Scientist: The target is an antibiotic biosynthesis monooxygenase from Mycobacterium: MPVTVILELKLKPESVPAAREVMGRALQVTRAFDGNLRTDVLVDEDDEAHWIIYELWDTVEHDEAYRAFRAGEGKLTELPPLLAAPPVKTRYITSDI

The starting nanobody, numbered sequentially along its chain, is: QVQLVESGGGLVQAGDSLRLSCAASGLTSDTLALGWFRQAPGREREFVASILLFNGSTYGTDSVKGRFAISRDNAKNTMYLQMNSLKPEDTAVYYCAAKNSSLTGLSTYYWGQGTQVTVSS

Backbone model:
């Protein structure tokens, strides 16, 4: 069953250009990872330093394998210095509503 | 149109090695990764390993880690799976796959016809 992950990022305003580069490279890996069905970067129209990373995964297990990769060999060491606050990750199941 | 043709399967003994090949054609800028999946009798198709096209990084499932290695010859658009220390549990049909993005929707896989690997004890 597909799952959606919403990753909220609050960037330091001066770091937006660097974050675009870092996340651009990182999300190429995300989009190619087994089970990633779609990944979009949504930028708040009123605050260019406030982003939502929308991710659709084929199963919970695919999401968990990807997170394990990012906790280990795929760790994004360049991202934390660019953030104004810790990232917020929330996972949802798709409803049939 | 993406087309994938596997070769190199066969019958081997436990502990043997095999090298699978996948000739890929019709790859485009939308192709994100090439990979191998396998399906054993009565089981679901499972991910084995992949190689990302933009940087050549590779990933493999834990059950084959250290024994299988994926590689790619960029000049020939051919992908390989080197399988060492084969076990009876590796017996399956092995499928080459290409993962493409879509402008209008979800990422999708294209599949080859599969090649049988049988490992006897």
């Amino acid at each position: 069953m597909p799952v959606t992950v919403i990753l909220e990022l609050k960037l330091k305003p001066e770091s937006v250009p660097a974050a675009r580069e870092v996340m651009g490279r990182a999300l190429q890996v995300t989009r190619a990872f087994d089970g990633n069905l779609r990944t979009d970067v949504l930028v708040d129209e009123d605050d260019e330093a406030h982003w939502i990373i929308y991710e659709l995964w084929d199963t919970v297990e695919h999401d968990e394998a990807y997170r394990a990769f990012r906790a280990g060999e795929g760790k994004l060491t360049e991202l934390p210095p660019l953030l104004a606050a810790p990232p917020v990750k929330t996972r949802y199941i798709t409803s049939d509503i | 149109q993406v087309q994938l043709v596997e070769s190199g399967g066969g019958l081997v003994q436990a502990g043997d090695s095999l090298r699978l090949s996948c000739a890929a054609s019709g790859l485009t800028s939308d192709t994100l990764a090439l990979g191998w999946f396998r399906q054993a009798p009565g089981r679901e198709r499972e991910f084995v390993a992949s190689i990302l096209l933009f940087n050549g990084s590779t990933y493999g499932t834990d059950s084959v880690k250290g024994r299988f290695a994926i590689s790619r010859d960029n000049a020939k658009n051919t992908m390989y799976l080197q399988m060492n220390s084969l076990k009876p549990e590796d017996t399956a049909v092995y499928y080459c796959a290409a993962k493409n993005s879509s402008l209008t929707g979800l990422s999708t896989y294209y599949w080859g016809q599969g090649t049988q690997v049988t490992v006897s004890s």

All structures and binding effects here are computed estimates that only experiments could confirm.

Scientist: Suppose the first step introduces L52I+T104D+L106W into the binder. What happens to binding?

Colleague: Predicted binding increases, so this becomes the parent, the design to beat. In CDR3, L106 meets only target L37, whereas W106 also covers R38 and L56. The backbone hydrogen bond to target R38 passes from binder G105 to D104. In CDR2, I52 keeps leucine's contacts with target V29 and A32, while Y59 leaves target F69 and bonds to the D34 backbone. Binder F54 also reaches target R25, and S107 bonds to the target N36 backbone. The broad tryptophan ring plausibly helps, but the replacements share the credit.

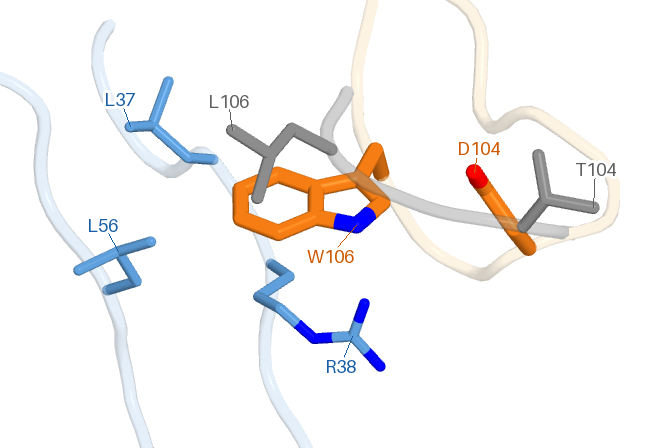
L106W and T104D beside target L37, R38 and L56, with old side chains gray, new ones orange and target residues blue. These views use one predicted model apiece and draw its polar contacts as dashes; the discussion ignores those that don't recur across predictions.

Scientist: Does G105L improve affinity?

Colleague: No, predicted affinity drops, and the parent stays. Glycine and leucine alike only graze target L37 and R38, so contacts don't explain the loss. This part of CDR3 may need glycine's backbone freedom.

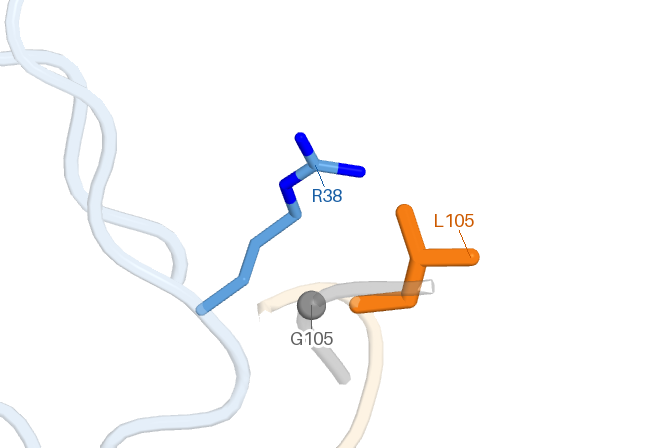
G105L beside target R38.

Scientist: Which way does W106L+S107V shift affinity?

Colleague: Downward, by prediction, so we keep the parent. L106 retains target R38 but gives up L37 and L56. V107 still rests against target L37, but serine's hydrogen bonds to the N36 and L37 backbone disappear. Binder F37 and Y109 also lose target D34. Both the smaller surface at 106 and the missing hydroxyl at 107 could contribute.

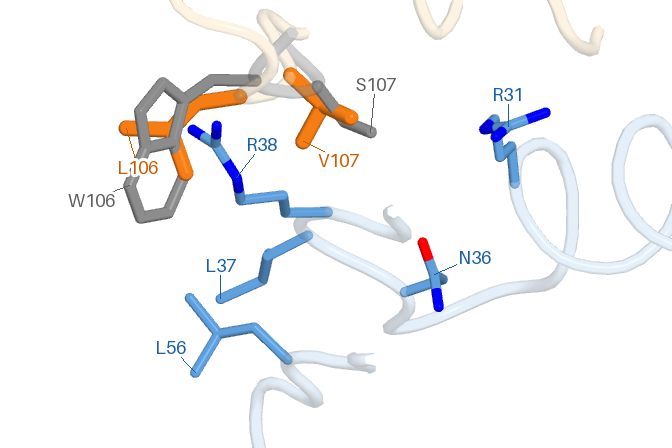
S107V and W106L with target R31, N36, L37, R38 and L56.

Scientist: Which binds more tightly, the S107T variant or the parent?

Colleague: S107T is predicted to, and it is carried forward. Like serine, threonine hydrogen-bonds to the backbone of target N36 and L37, pairs main chain to main chain with L37, and lies against that residue. Unchanged contacts leave the gain unexplained. Perhaps threonine's branching steadies an extended backbone while preserving the hydroxyl that valine lacks.

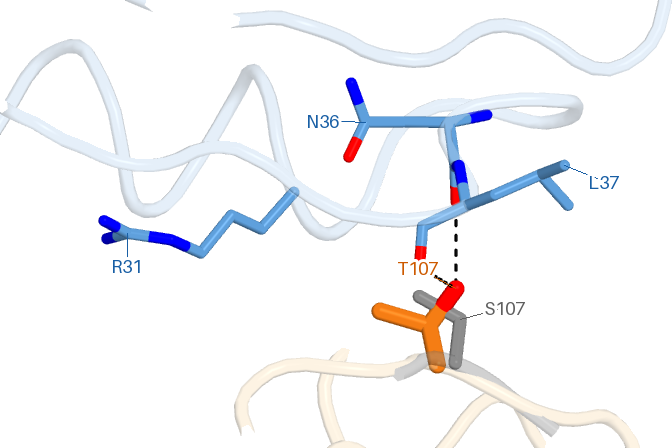
S107T near target R31, N36 and L37.

Scientist: What happens to binding with I52S?

Colleague: Predicted binding falls sharply, and the parent stands. Isoleucine sits against V29 and A32 on a target helix, while serine makes no lasting contact. Binder F37 and Y59 lose their hold on target D34 too. Since this replacement comes alone, I infer that the patch needs hydrophobic bulk, which leucine and isoleucine supply and a small polar residue cannot.

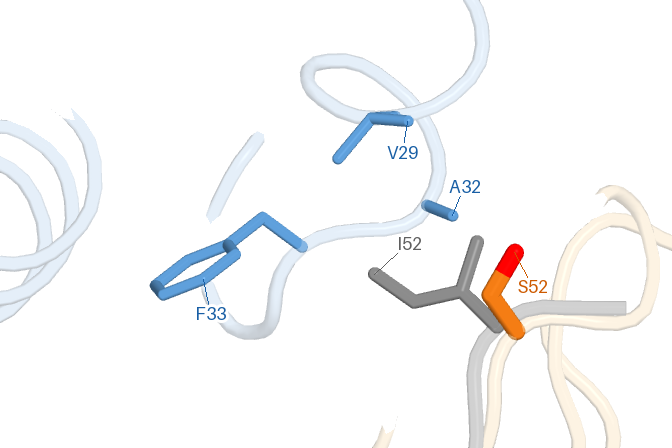
I52S facing target V29, A32 and F33.

Scientist: Would L32K+N55F+G105Q raise affinity?

Colleague: No, it is expected to drop steeply, so the parent remains. There, L32 in CDR1 nestles against target R31 and A32, N55 in CDR2 skims target V29, and G105 skims target L37 and R38. The variant has no reliable pose from which to read new contacts. Lysine may be repelled by R31, and losing glycine may hurt again, but neither effect is isolated.

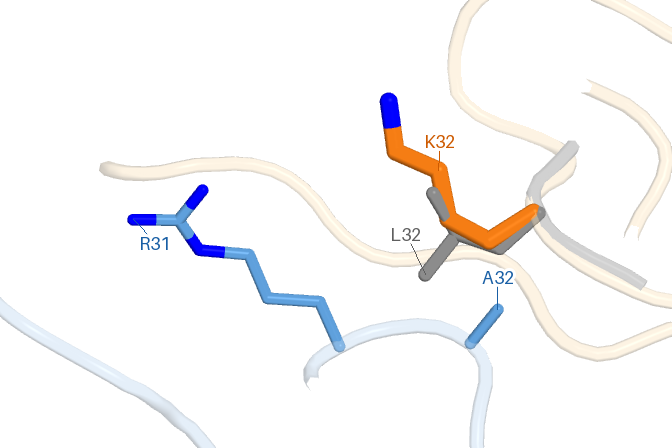
L32K, laid onto the parent's pose, beside target R31 and A32.

Scientist: In which direction does I52L+D104S+T107P move affinity?

Colleague: Far downward in the prediction, and we stay with the parent. The variant's placement is too uncertain to tell what becomes of I52's helix contacts or D104's backbone bond to target R38. Proline is my main suspect, since it has neither the hydroxyl nor the backbone NH that threonine offers target N36 and L37. Leucine at 52, by contrast, fits the starting interface.

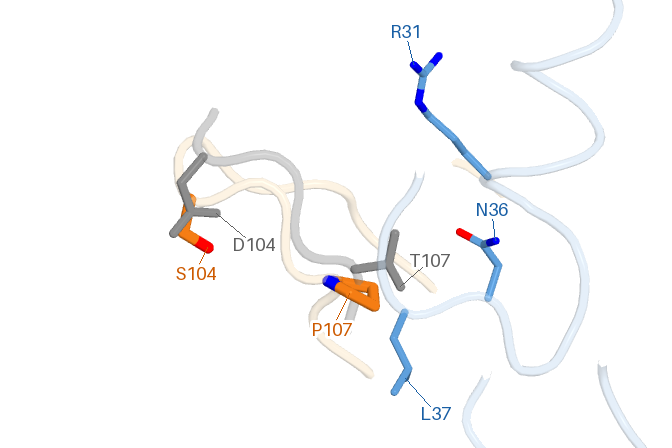
T107P and D104S with target R31, N36 and L37.

Scientist: Compare Y59N+Y109F with the parent. Which binds more tightly?

Colleague: The parent, by a wide predicted margin, so it stays. Its Y59 leans on target F33 and bonds to the D34 backbone, while Y109 in CDR3 also hydrogen-bonds to D34. No dependable pose emerges for the variant. Asparagine is shorter and lacks the ring, and phenylalanine lacks the hydroxyl, so together they probably undo the grip on this target loop.

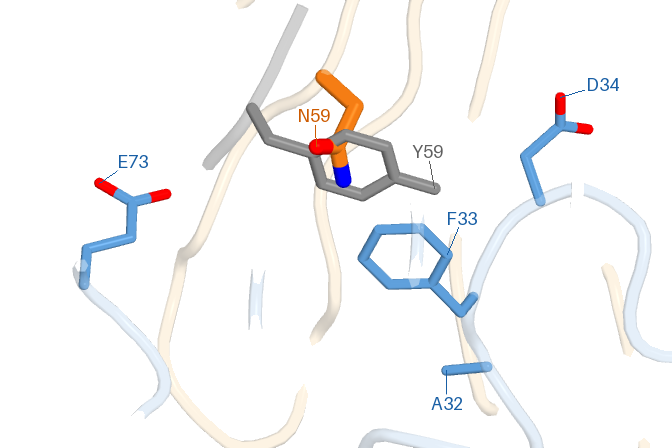
Y59N near target A32, F33, D34 and E73.

Scientist: Suppose we introduce L32I+N55L. What does binding do?

Colleague: Computed binding decreases greatly, leaving the parent in place. I32 still meets target R31 and A32, and L55 brushes target V29 as lightly as asparagine does. Binder F54 loses target R25, which hardly explains so large a fall. Isoleucine's branching near the backbone may fit poorly, or leucine may disturb CDR2.

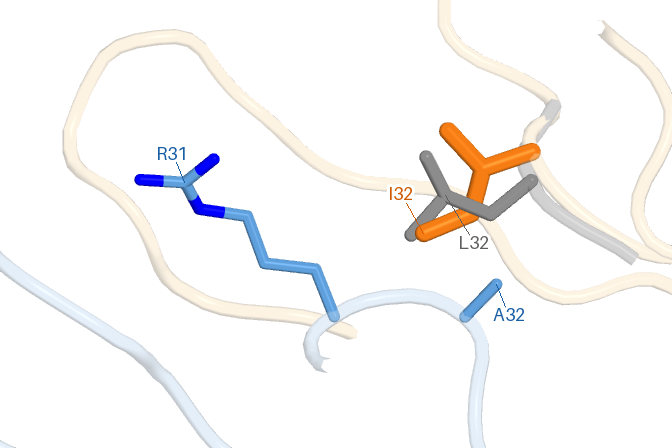
L32I against target R31 and A32.

Scientist: Is affinity any better with Y59W+D104G?

Colleague: No, modelled affinity drops, and the parent is retained. W59 keeps target F33 and reaches F69, but loses tyrosine's hydrogen bond to the D34 backbone. G104 preserves the bond to target R38, which uses the binder's main chain. The larger ring may not repay the lost bond, or glycine may loosen CDR3.

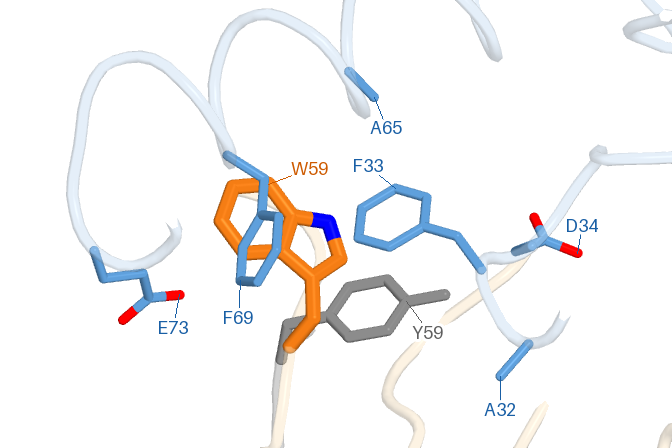
Y59W among target A32, F33, D34, A65, F69 and E73.

Scientist: Predict the direction for L32V+K99A.

Colleague: Downward, with a large expected loss, so neither is kept. In the parent, K99 of CDR3 touches target A32 and hydrogen-bonds to the backbone of R31, F33 and N36, where a helix gives way to a loop. Lysine's positive amine suits the carbonyl oxygens exposed at such a spot. Alanine cannot make those bonds, and valine has less reach than L32 toward target R31 and A32. Either may matter, and the variant's pose is unresolved.

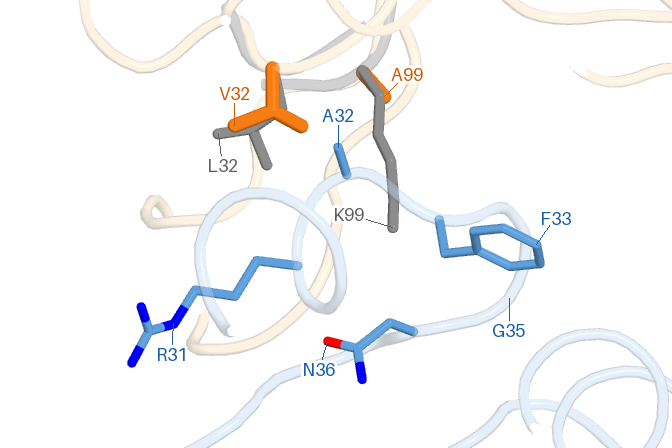
K99A and L32V, laid onto the parent's pose, with target R31, A32, F33, G35 and N36.

Scientist: Between F54I+N100A and the parent, which is the tighter binder?

Colleague: The variant is predicted to be, and it becomes the parent. In CDR2, I54 keeps phenylalanine's contact with target Q28 but lets go of R25, while binder I52 gains target F33. Position 100 in CDR3 has no persistent contact either way. The smaller residue at 54 may let CDR2 settle more closely, though alanine could also help by shaping CDR3.

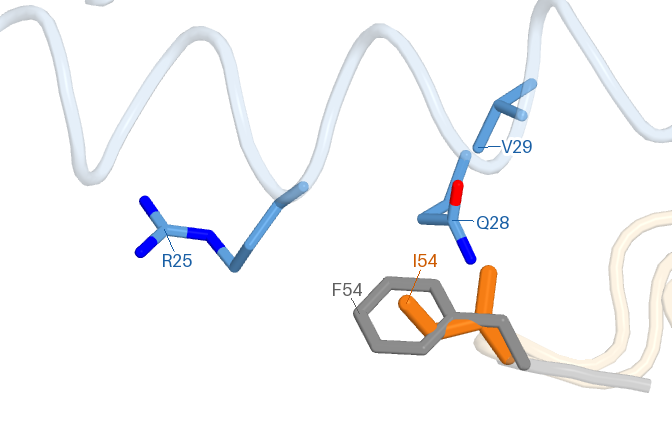
F54I beside target R25, Q28 and V29.

Scientist: How does binding respond to S101L+S102L?

Colleague: Predicted binding increases, and both replacements are carried forward. Neither CDR3 serine holds a stable contact, but L101 lies against target R31, whose side chain has a hydrocarbon stretch that suits leucine. L102 remains unengaged. The new contact is the likeliest explanation, although L101 is not tested alone.

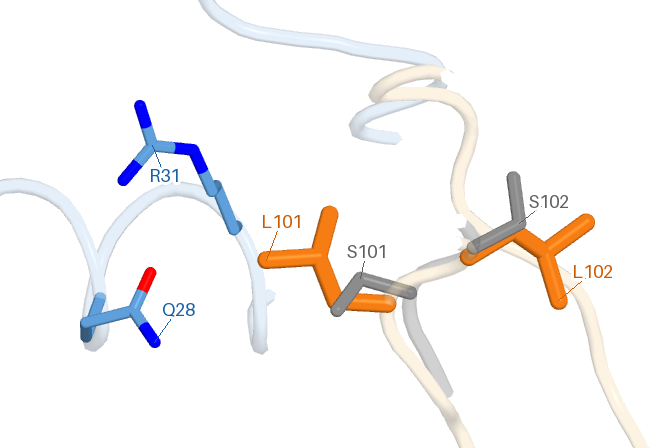
S101L and S102L near target Q28 and R31.

Scientist: Does T107L+Y109R improve affinity?

Colleague: No, computed affinity declines, so the parent holds. L107 keeps the main-chain pairing with target L37 and spreads onto R31 and R38, but loses threonine's side-chain bonds to the N36 and L37 backbone. R109 trades tyrosine's hydrogen bond for a salt bridge with target D34, while binder F37 loses D34. The added surface and charge pairing apparently fail to cover these losses.

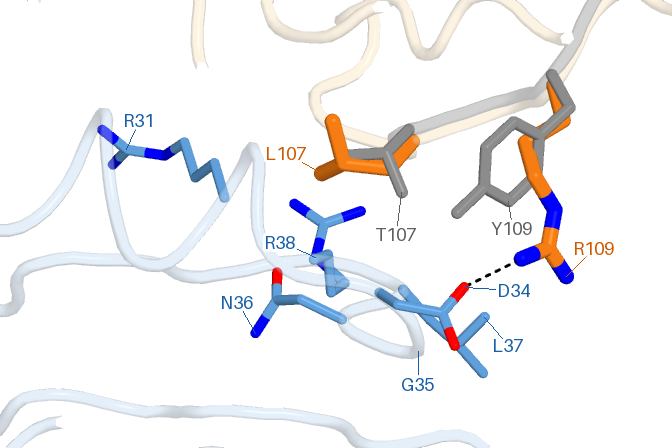
T107L and Y109R with target R31, D34, G35, N36, L37 and R38.

Scientist: Which way does affinity go with L32E+T107S?

Colleague: Steeply downward, as predicted, and the parent is unchanged. E32 still touches target R31 and A32, but forms no salt bridge with the arginine. S107 retains only the main-chain pairing with target L37. Binder F37 and Y59 lose target D34, and I52 loses target F33. Serine already ranks below threonine in an earlier comparison, and an unpaired charge beside A32 may add to the cost.

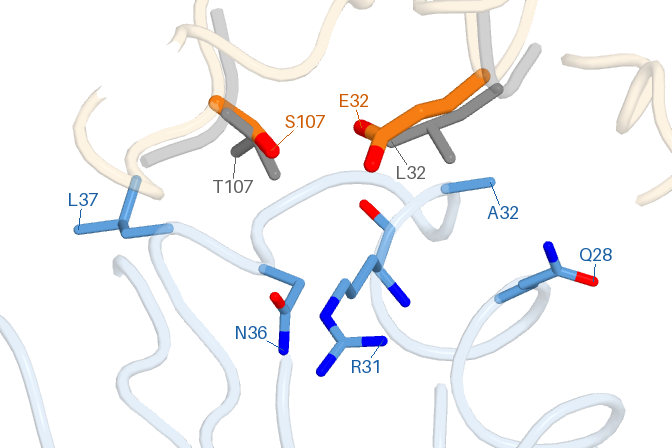
T107S and L32E with target Q28, R31, A32, N36 and L37.

Scientist: Which holds the target more tightly, L32M+L101I or the parent?

Colleague: The parent does in the prediction, so it stays. M32 keeps target A32 but exchanges R31 for Q28, and I101 only grazes R31. Binder A33 gains a contact with target A32. Both replacements withdraw from R31, suggesting that leucine's shape covers it better, though their effects cannot be separated.

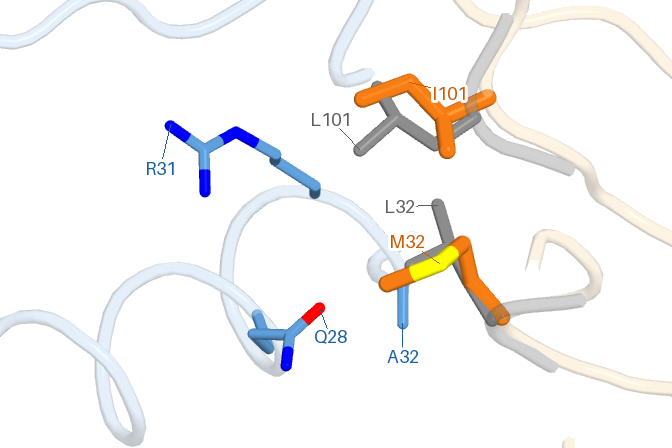
L32M and L101I near target Q28, R31 and A32.

Scientist: Which design comes out best overall?

Colleague: The one carrying L52I+F54I+N100A+S101L+S102L+T104D+L106W+S107T. It has a confidently modelled interface and is predicted to bind far better than the start: QVQLVESGGGLVQAGDSLRLSCAASGLTSDTLALGWFRQAPGREREFVASIILINGSTYGTDSVKGRFAISRDNAKNTMYLQMNSLKPEDTAVYYCAAKALLLDGWTTYYWGQGTQVTVSS

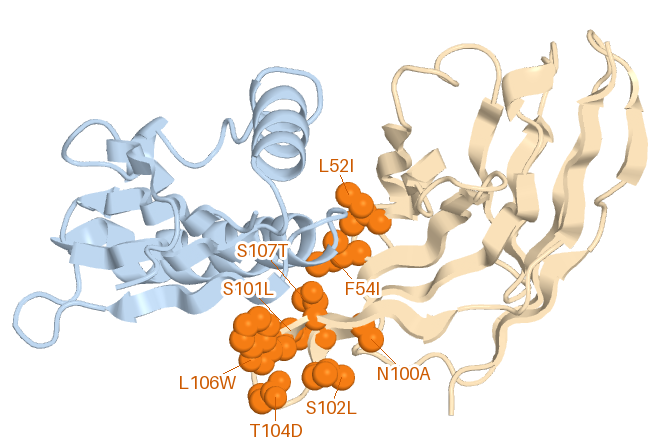
The whole final complex, with the target pale blue, the binder pale orange and side chains that differ from the start as orange spheres.

Scientist: What does this target want from a binder?

Colleague: The predictions favor hydrophobic cover on its helix and hydrogen bonds along the adjoining loop and strand. Binder I52 covers target V29, A32 and F33, I54 meets Q28, and leucines at 32 and 101 lie against R31. Binder K99 supplies an amine to the backbone where the helix ends. Target D34 is held by binder tyrosines 59 and 109, with framework F37 and F47 alongside. At the strand, the favored arrangement is a backbone bond from binder 104 to R38, glycine at 105, tryptophan at 106 over target L37, R38 and L56, and threonine at 107 bonding to N36 and L37.

The clearest things to avoid are serine at binder position 52 and leucine at 105, each unfavorable alone. Designs also fare worse when they replace L32, N55, K99 or either tyrosine, or remove the hydroxyl at 107, although that evidence comes from combined replacements. Extra contact surface appears most useful when the existing hydrogen-bond network survives.